# Design review: a minibinder against a Reichenbachiella DUF1684 domain-containing protein

Target, the DUF1684 domain-containing protein (possibly a single domain of it): MACEPKQSSVSYEDYIANHRKETHEFMNVSDDSPFVGVDSTISLNYYPVDQKFRVIATIKRIQNGGQLTLGTSDGVSRVYDKHALLEFEINEKPLQLLVLKGEKSEGLFLAFSDLTNDNTTYGGGRYINLNFSDQAEKITLDFNLAYNPYCEYNATYSCPLPPLENYLKVAIAAGEKLYK

Starting minibinder, 67 residues: QPNPLPLTDEQMTPEVREAFELVDKLQKKGISKETTRKILRERYKDDPYLFLVAILHAIVIYKRNGQ

Backbone model:
């Protein structure tokens, strides 16, 4: 019944590797995958894990900020609630990102663009899903978890495009890269 | 046709409008998506914000036209 202590804790790199392994399994197995009907095993491409792109952000709640209309990849608009601003730094540069919430019981997410887009990463931007309580004042913002909209893989999807507020004027060399 | 990126009047600067018009013109002339991307990258090499706006617009315009 005695538990042996690990000689080291689960590393952050192992955490990300396990997350990527789960994503690989979902993409190849799930009926909800954008790759349903593809005859071969697929693999996604990622930047190496880089802890510099895992930052602590200060949460600034938006109470009466209203709604934001986003364009989508097929030209149809979608409406989102402005939920919060995340304030953070990368390489001592102050940055911010607008967190959005759909009108239904969707989770919180953000869509962002950065200087890697259309070079090493998808030109339509990337997403990060977030979850934080109403009481939270800070959150870990982890760009190593940034992922491609399904539109990168399958043109039949309609994917929201990042708002201008979320165009970052830095290179976010972390997370998912162009699929092919 | 309405602009595929629903921008506010403040966001729709003359420079953004010009970028949208350039993309529309290139697509109408039959310029490939890949060549358009290269043109935009050179045109906006000193303005990454305009480059990102132009690329997002191009994604929608080219998809609208079966590309």
């Amino acid at each position: 019944m005695a538990c042996e202590p690990k000689q080291s804790s689960v590393s952050y790199e192992d955490y990300i590797a396990n997350h990527r392994k789960e994503t690989h399994e979902f993409m190849n197995v799930s009926d909800d995958s954008p790759f349903v009907g593809v005859d071969s095993t697929i693999s996604l491409n990622y930047y190496p894990v880089d802890q510099k792109f895992r930052v602590i952000a200060t949460i600034k709640r938006i109470q009466n900020g209203g709604q934001l209309t986003l364009g989508t990849s097929d030209g149809v608009s979608r409406v989102y609630d402005k939920h919060a601003l995340l304030e953070f730094e990368i390489n001592e540069k102050p940055l911010q990102l607008l967190v959005l919430k759909g009108e239904k019981s969707e989770g919180l997410f953000l869509a962002f663009s950065d200087l890697t887009n259309d070079n090493t990463t998808y030109g339509g931007g990337r997403y990060i899903n977030l979850n934080f309580s109403d009481q939270a004042e800070k959150i870990t913002l982890d760009f190593n978890l940034a992922y491609n909209p399904y539109c990168e893989y399958n043109a039949t999807y309609s994917c929201p495009l990042p708002p201008l507020e979320n165009y970052l004027k830095v290179a976010i060399a972390a997370g998912e890269k162009l699929y092919k | 046709q309405p602009n595929p990126l629903p921008l506010t009047d403040e966001q729709m600067t003359p420079e953004v409008r010009e970028a949208f018009e350039l993309v529309d013109k290139l697509q109408k002339k039959g310029i490939s998506k890949e060549t358009t991307r290269k043109i935009l990258r050179e045109r906006y090499k000193d303005d990454p914000y305009l480059f990102l706006v132009a690329i997002l617009h191009a994604i929608v315009i080219y998809k609208r036209n079966g590309q």

The site consisted mostly of target loops, bordered by a strand carrying T69, L70 and G71. The binder's third helix lay across the loops, meeting hydrophobic target residues such as L161, L164 and Y167, along with G123 and G124. From the binder's second helix, R37 and R41 formed salt bridges with target D118. In its N-terminal loop, P6 rested on the strand, while L7 and Q11 touched target L164.

All structures and outcomes here were computed rather than measured, so every effect on binding should be read as a prediction.

## 1. L7W

L7W underperformed the starting design in silico. The binder's loop leucine had rested against target L164, but the tryptophan mutant could not be placed reliably on the target. The indole may have been too bulky for that spot, although there were no dependable new contacts to confirm this.

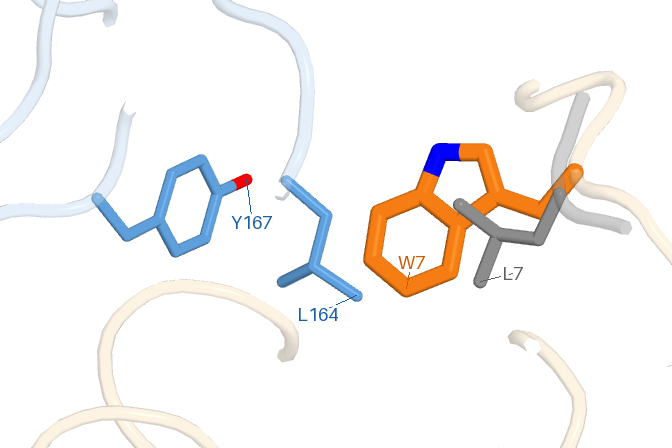
L7W near target L164 and Y167, with the old side chain in gray, the new one in orange and target residues in blue. Here and below, any dashes link polar atoms that lie close in one sampled model; the text counts only contacts that most of the models share.

## 2. Q11R

For Q11R, the predicted effect was negative. The glutamine, also in the binder's loop, had touched target L164. With a longer, positively charged arginine there, the binding arrangement became uncertain, leaving the cause unresolved. The starting design was kept.

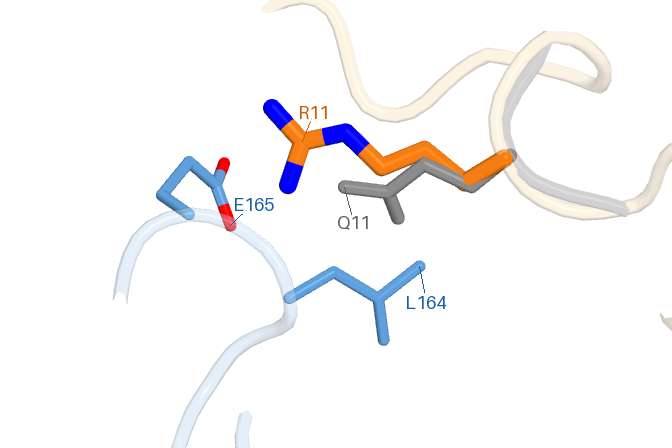
Q11R beside target L164 and E165, with the mutant overlaid on the earlier design's pose.

## 3. I55R

I55R was strongly disfavored by the calculation. On the binder's third helix, I55 had fitted against target D118 and G123, and the mutant gave no trustworthy complex. Arginine might seem a natural partner for the aspartate, but a position so close to the glycine backbone probably suited a compact, nonpolar group.

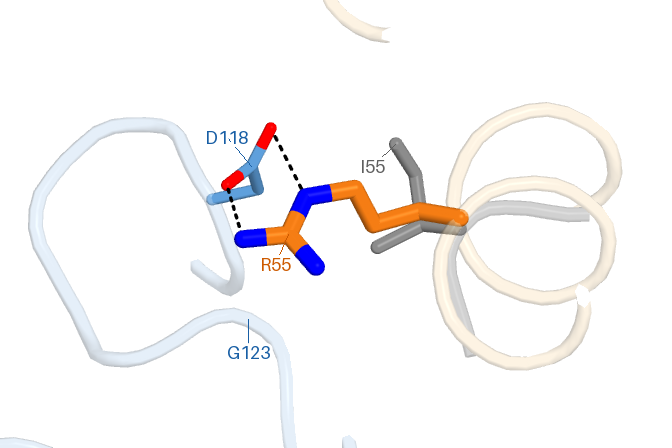
I55R with target D118 and G123.

## 4. I55H

I55H was predicted to be harmful relative to the starting design. The isoleucine's fit against target D118 and G123 again gave way to an uncertain placement. Histidine is shorter than arginine and usually neutral, which suggested that shape or polarity mattered here as well as any effect of charge.

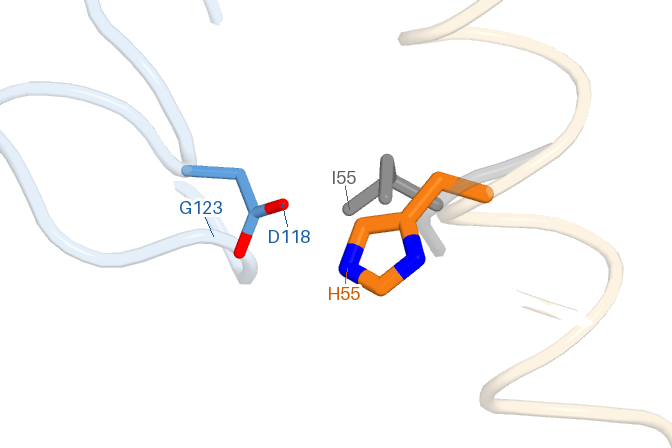
I55H alongside target D118 and G123.

## 5. I55V

I55V was predicted to be harmless, performing about as well as the starting design. Valine kept the contacts with target D118 and G123, and binder I59 gained one with target S73. A nonpolar, beta-branched side chain apparently sufficed even when one carbon smaller. The substitution was not carried forward.

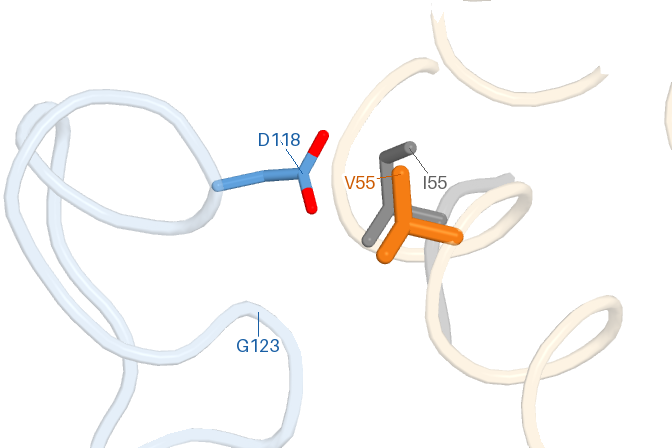
I55V next to target D118 and G123.

## 6. P6Y

P6Y outperformed the starting design in silico by a wide margin. In the binder's loop, proline had covered target T69, L70 and G71; tyrosine retained those contacts and also reached V76 and S77. Broader coverage of the strands by the aromatic ring plausibly outweighed the lost contact between binder V53 and target L164. This mutant became the best design so far.

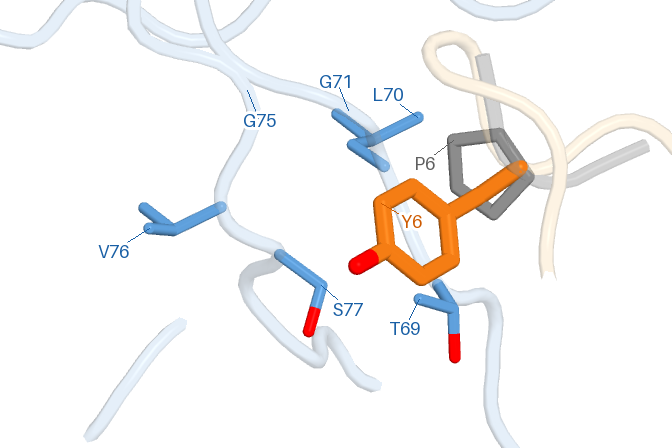
P6Y with target T69, L70, G71, G75, V76 and S77.

## 7. L52I

Added to P6Y, L52I was favored by the calculation. This third-helix position touched target N117 and Y167 both before and after, so the differences lay around it. Binder V53 moved from target Y167 to L164, and binder I59 picked up target S73, while binder Y49 and L56 lost target K169 and P162, respectively.

Branching closer to the backbone may have seated the helix better, though these exchanges did not clearly explain the gain. The best design so far now carried P6Y and L52I.

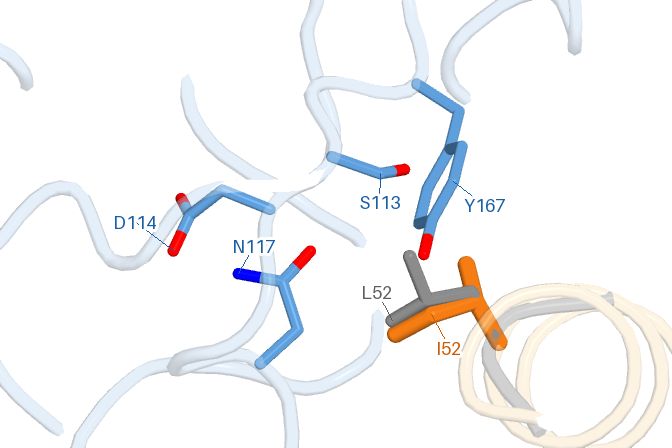
L52I among target S113, D114, N117 and Y167.

## 8. Q11F

Q11F was expected to hurt considerably compared with the best design so far. There, the glutamine touched target L164 and hydrogen-bonded to E165; phenylalanine touched both but could not supply that bond. Binder L5 gained contact with target L161 but lost its backbone hydrogen bond to G71. Binder V60 also left target S73, and binder K63 lost its bond to the target's Y157 backbone, suggesting a disturbance well beyond the loop.

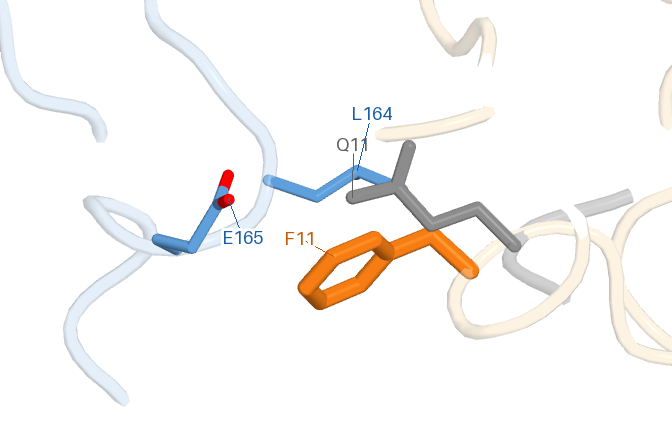
Q11F with target L164 and E165.

## 9. L5Y

With L5Y, the predicted effect was strongly negative. Binder L5 had formed a backbone-to-backbone hydrogen bond with target G71. Tyrosine instead lay against target L161 and L164 and bonded to the P162 backbone. Meanwhile, binder Y6, R37 and V60 lost packing against target L70, D118 and S73, respectively. The new contacts seemed to come at the cost of the loop's alignment with the strand.

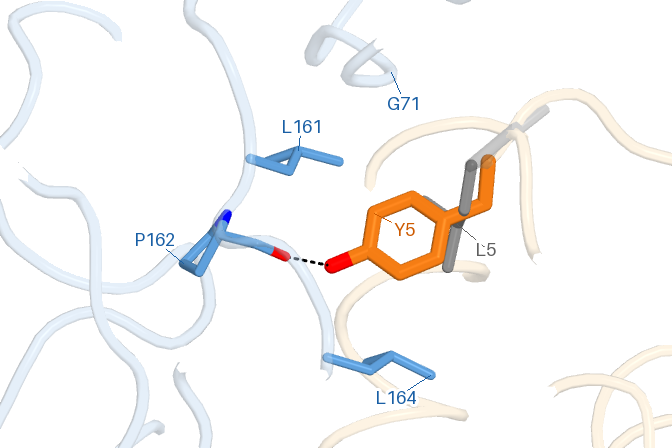
L5Y near target G71, L161, P162 and L164.

## 10. L7S

L7S substantially underperformed the best design so far in silico. Serine gave up the leucine's contact with target L164, touching L68 and hydrogen-bonding to E165 instead. The backbone bond to target G71 passed from binder L5 to P4, and binder Y6 left target T69 and L70 for L164. The loop appeared to have slipped out of register without its hydrophobic anchor.

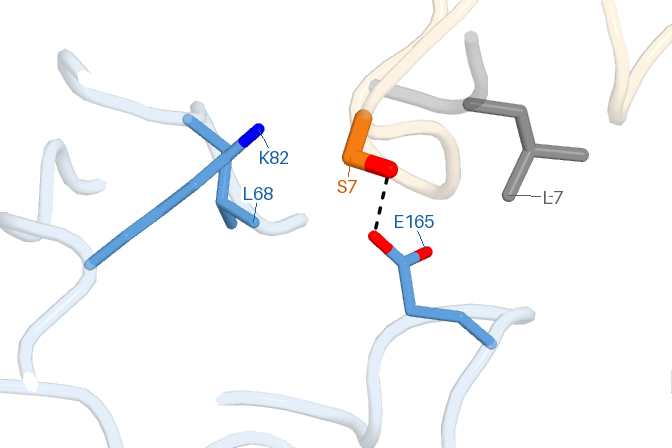
L7S with target L68, K82 and E165, the old binder superimposed on the new pose.

## 11. Q11H

Q11H was essentially neutral in the calculation and was not adopted. Histidine preserved the contact with target L164 but lost the hydrogen bond to E165. That bond therefore looked dispensable, and the phenylalanine penalty at this position more likely reflected the wider rearrangement.

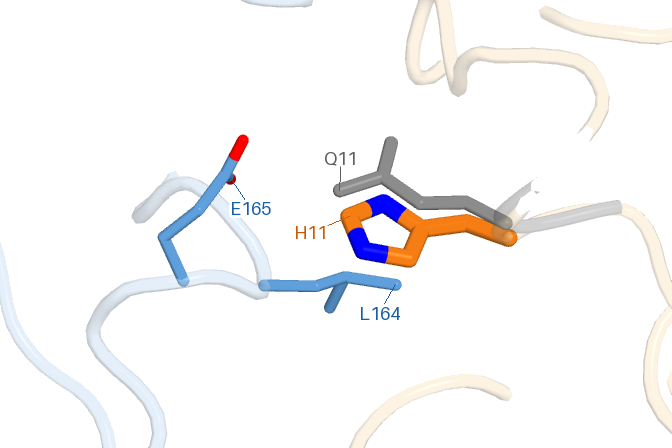
Q11H beside target L164 and E165.

## 12. P48Q

P48Q left the prediction about unchanged, and the best design so far kept its proline. Both residues touched target L115 from the early part of the binder's third helix. Their different chemistry suggested some tolerance at this position.

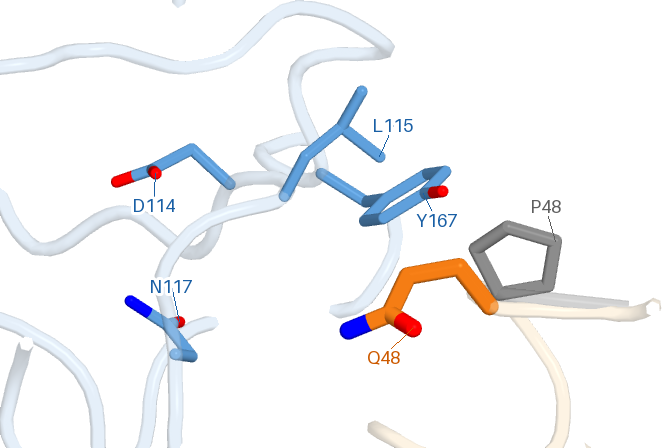
P48Q with target D114, L115, N117 and Y167.

## 13. F51S

F51S was disfavored by the calculation. The phenylalanine on the binder's third helix had leaned against target D118, whereas serine made no consistent contact with the target. It was probably too short to replace the ring's packing beside the salt-bridged aspartate.

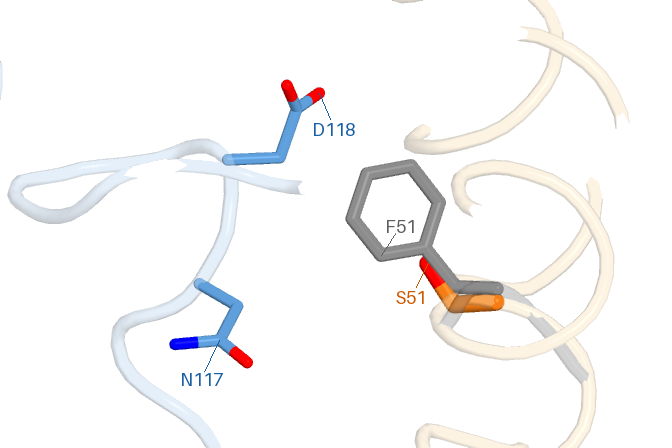
F51S near target N117 and D118.

## 14. I55R

I55R, this time combined with P6Y and L52I, was predicted to be very harmful. Arginine retained the isoleucine's contacts with target D118 and G123 and added hydrogen bonds to N117 and the G123 backbone. Binder V53 shifted from target L164 to Y167, while binder Y49 and I52 gained target K169 and S113, respectively. The added interactions may not have repaid the cost of fitting a large charged group into the interface and stripping away its water.

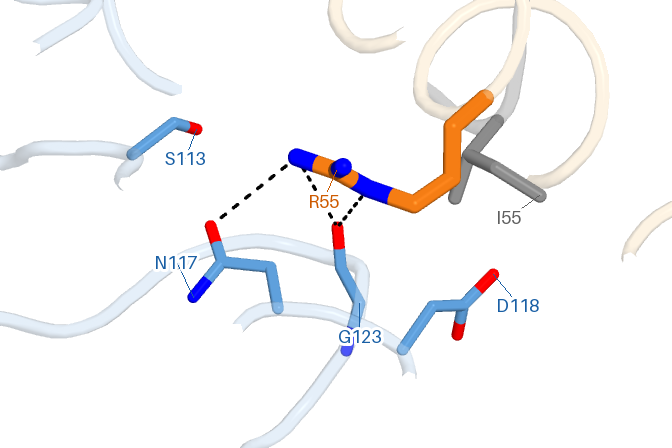
I55R among target S113, N117, D118 and G123.

## 15. L5S

L5S was heavily disfavored by the calculation. Serine hydrogen-bonded to target S77, but the backbone bond to G71 disappeared. Binder Y6 lost target T69 and S77, and binder R37 lost its packing against target D118; new contacts along the third helix did not compensate. As with tyrosine at this position, the likely problem was a loop no longer held in line with the strand.

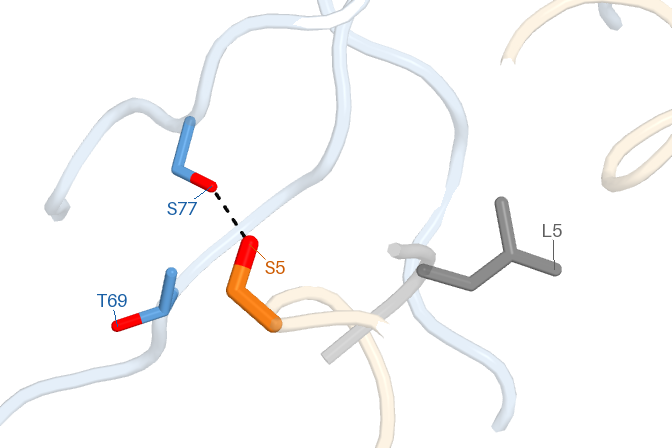
L5S with target T69 and S77, the old binder overlaid on the new pose.

## 16. I59L

I59L was expected to hurt. On the binder's third helix, isoleucine had rested against target S73, while leucine only grazed S73, Y122, G123 and G124. Binder Y49, I52 and V53 gained contacts, but L7 and V53 both lost target L164, and binder L56 lost target L161. Moving the side-chain branch may have loosened the fit against that hydrophobic patch, and the substitution was dropped.

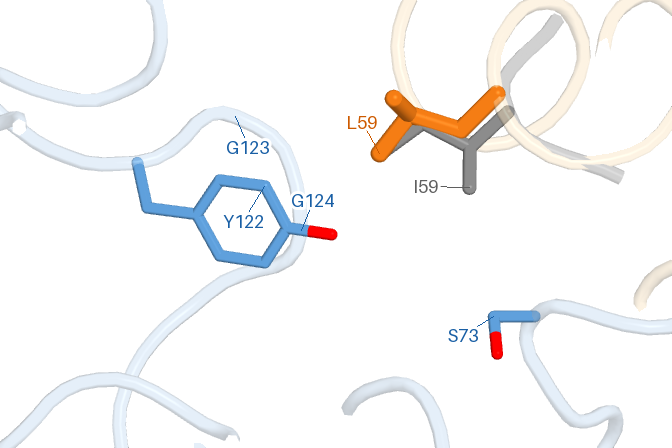
I59L near target S73, Y122, G123 and G124.

## The final design and what the target favors

The best design overall carried P6Y and L52I and far outperformed the start in silico, with a confidently modeled interface.

Final sequence: QPNPLYLTDEQMTPEVREAFELVDKLQKKGISKETTRKILRERYKDDPYLFIVAILHAIVIYKRNGQ

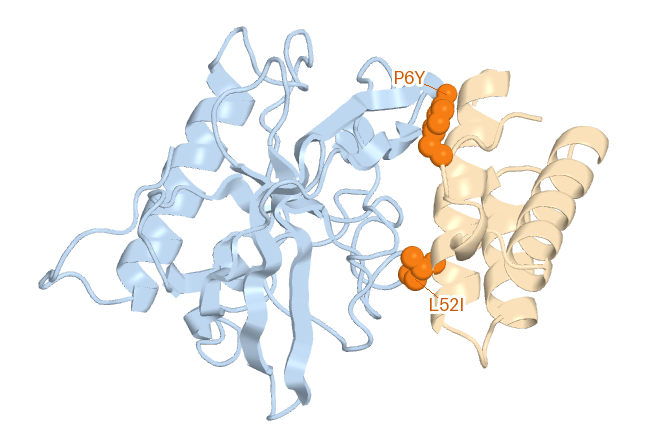
The whole final complex, with the target in pale blue, the binder in pale orange and the side chains from P6Y and L52I as orange spheres.

In the binder's loop, the predictions favored tyrosine at position 6, spread over the target's strands and flanked by leucines at 5 and 7. Every mutant seen to lose the backbone bond between binder L5 and target G71 fared much worse. Binder position 11 accepted the medium-sized polar residues glutamine and histidine, while arginine and phenylalanine were disfavored.

Along the binder's third helix, the predictions preferred phenylalanine to serine at 51, isoleucine to leucine at 52 and 59, and compact, nonpolar isoleucine or valine at 55. Position 48 took proline or glutamine. Binder R37 and R41 paired with target D118, and binder K63 bonded to the target backbone at A155 and Y157. These and the binder's packing residues Y49, V53, L56 and V60 were never varied, so their preferences remained untested.

Overall, the predictions favored close nonpolar packing and a loop kept in register with the target's strand. They argued against large polar groups at binder position 55, and against trading established packing or backbone pairing for new side-chain hydrogen bonds.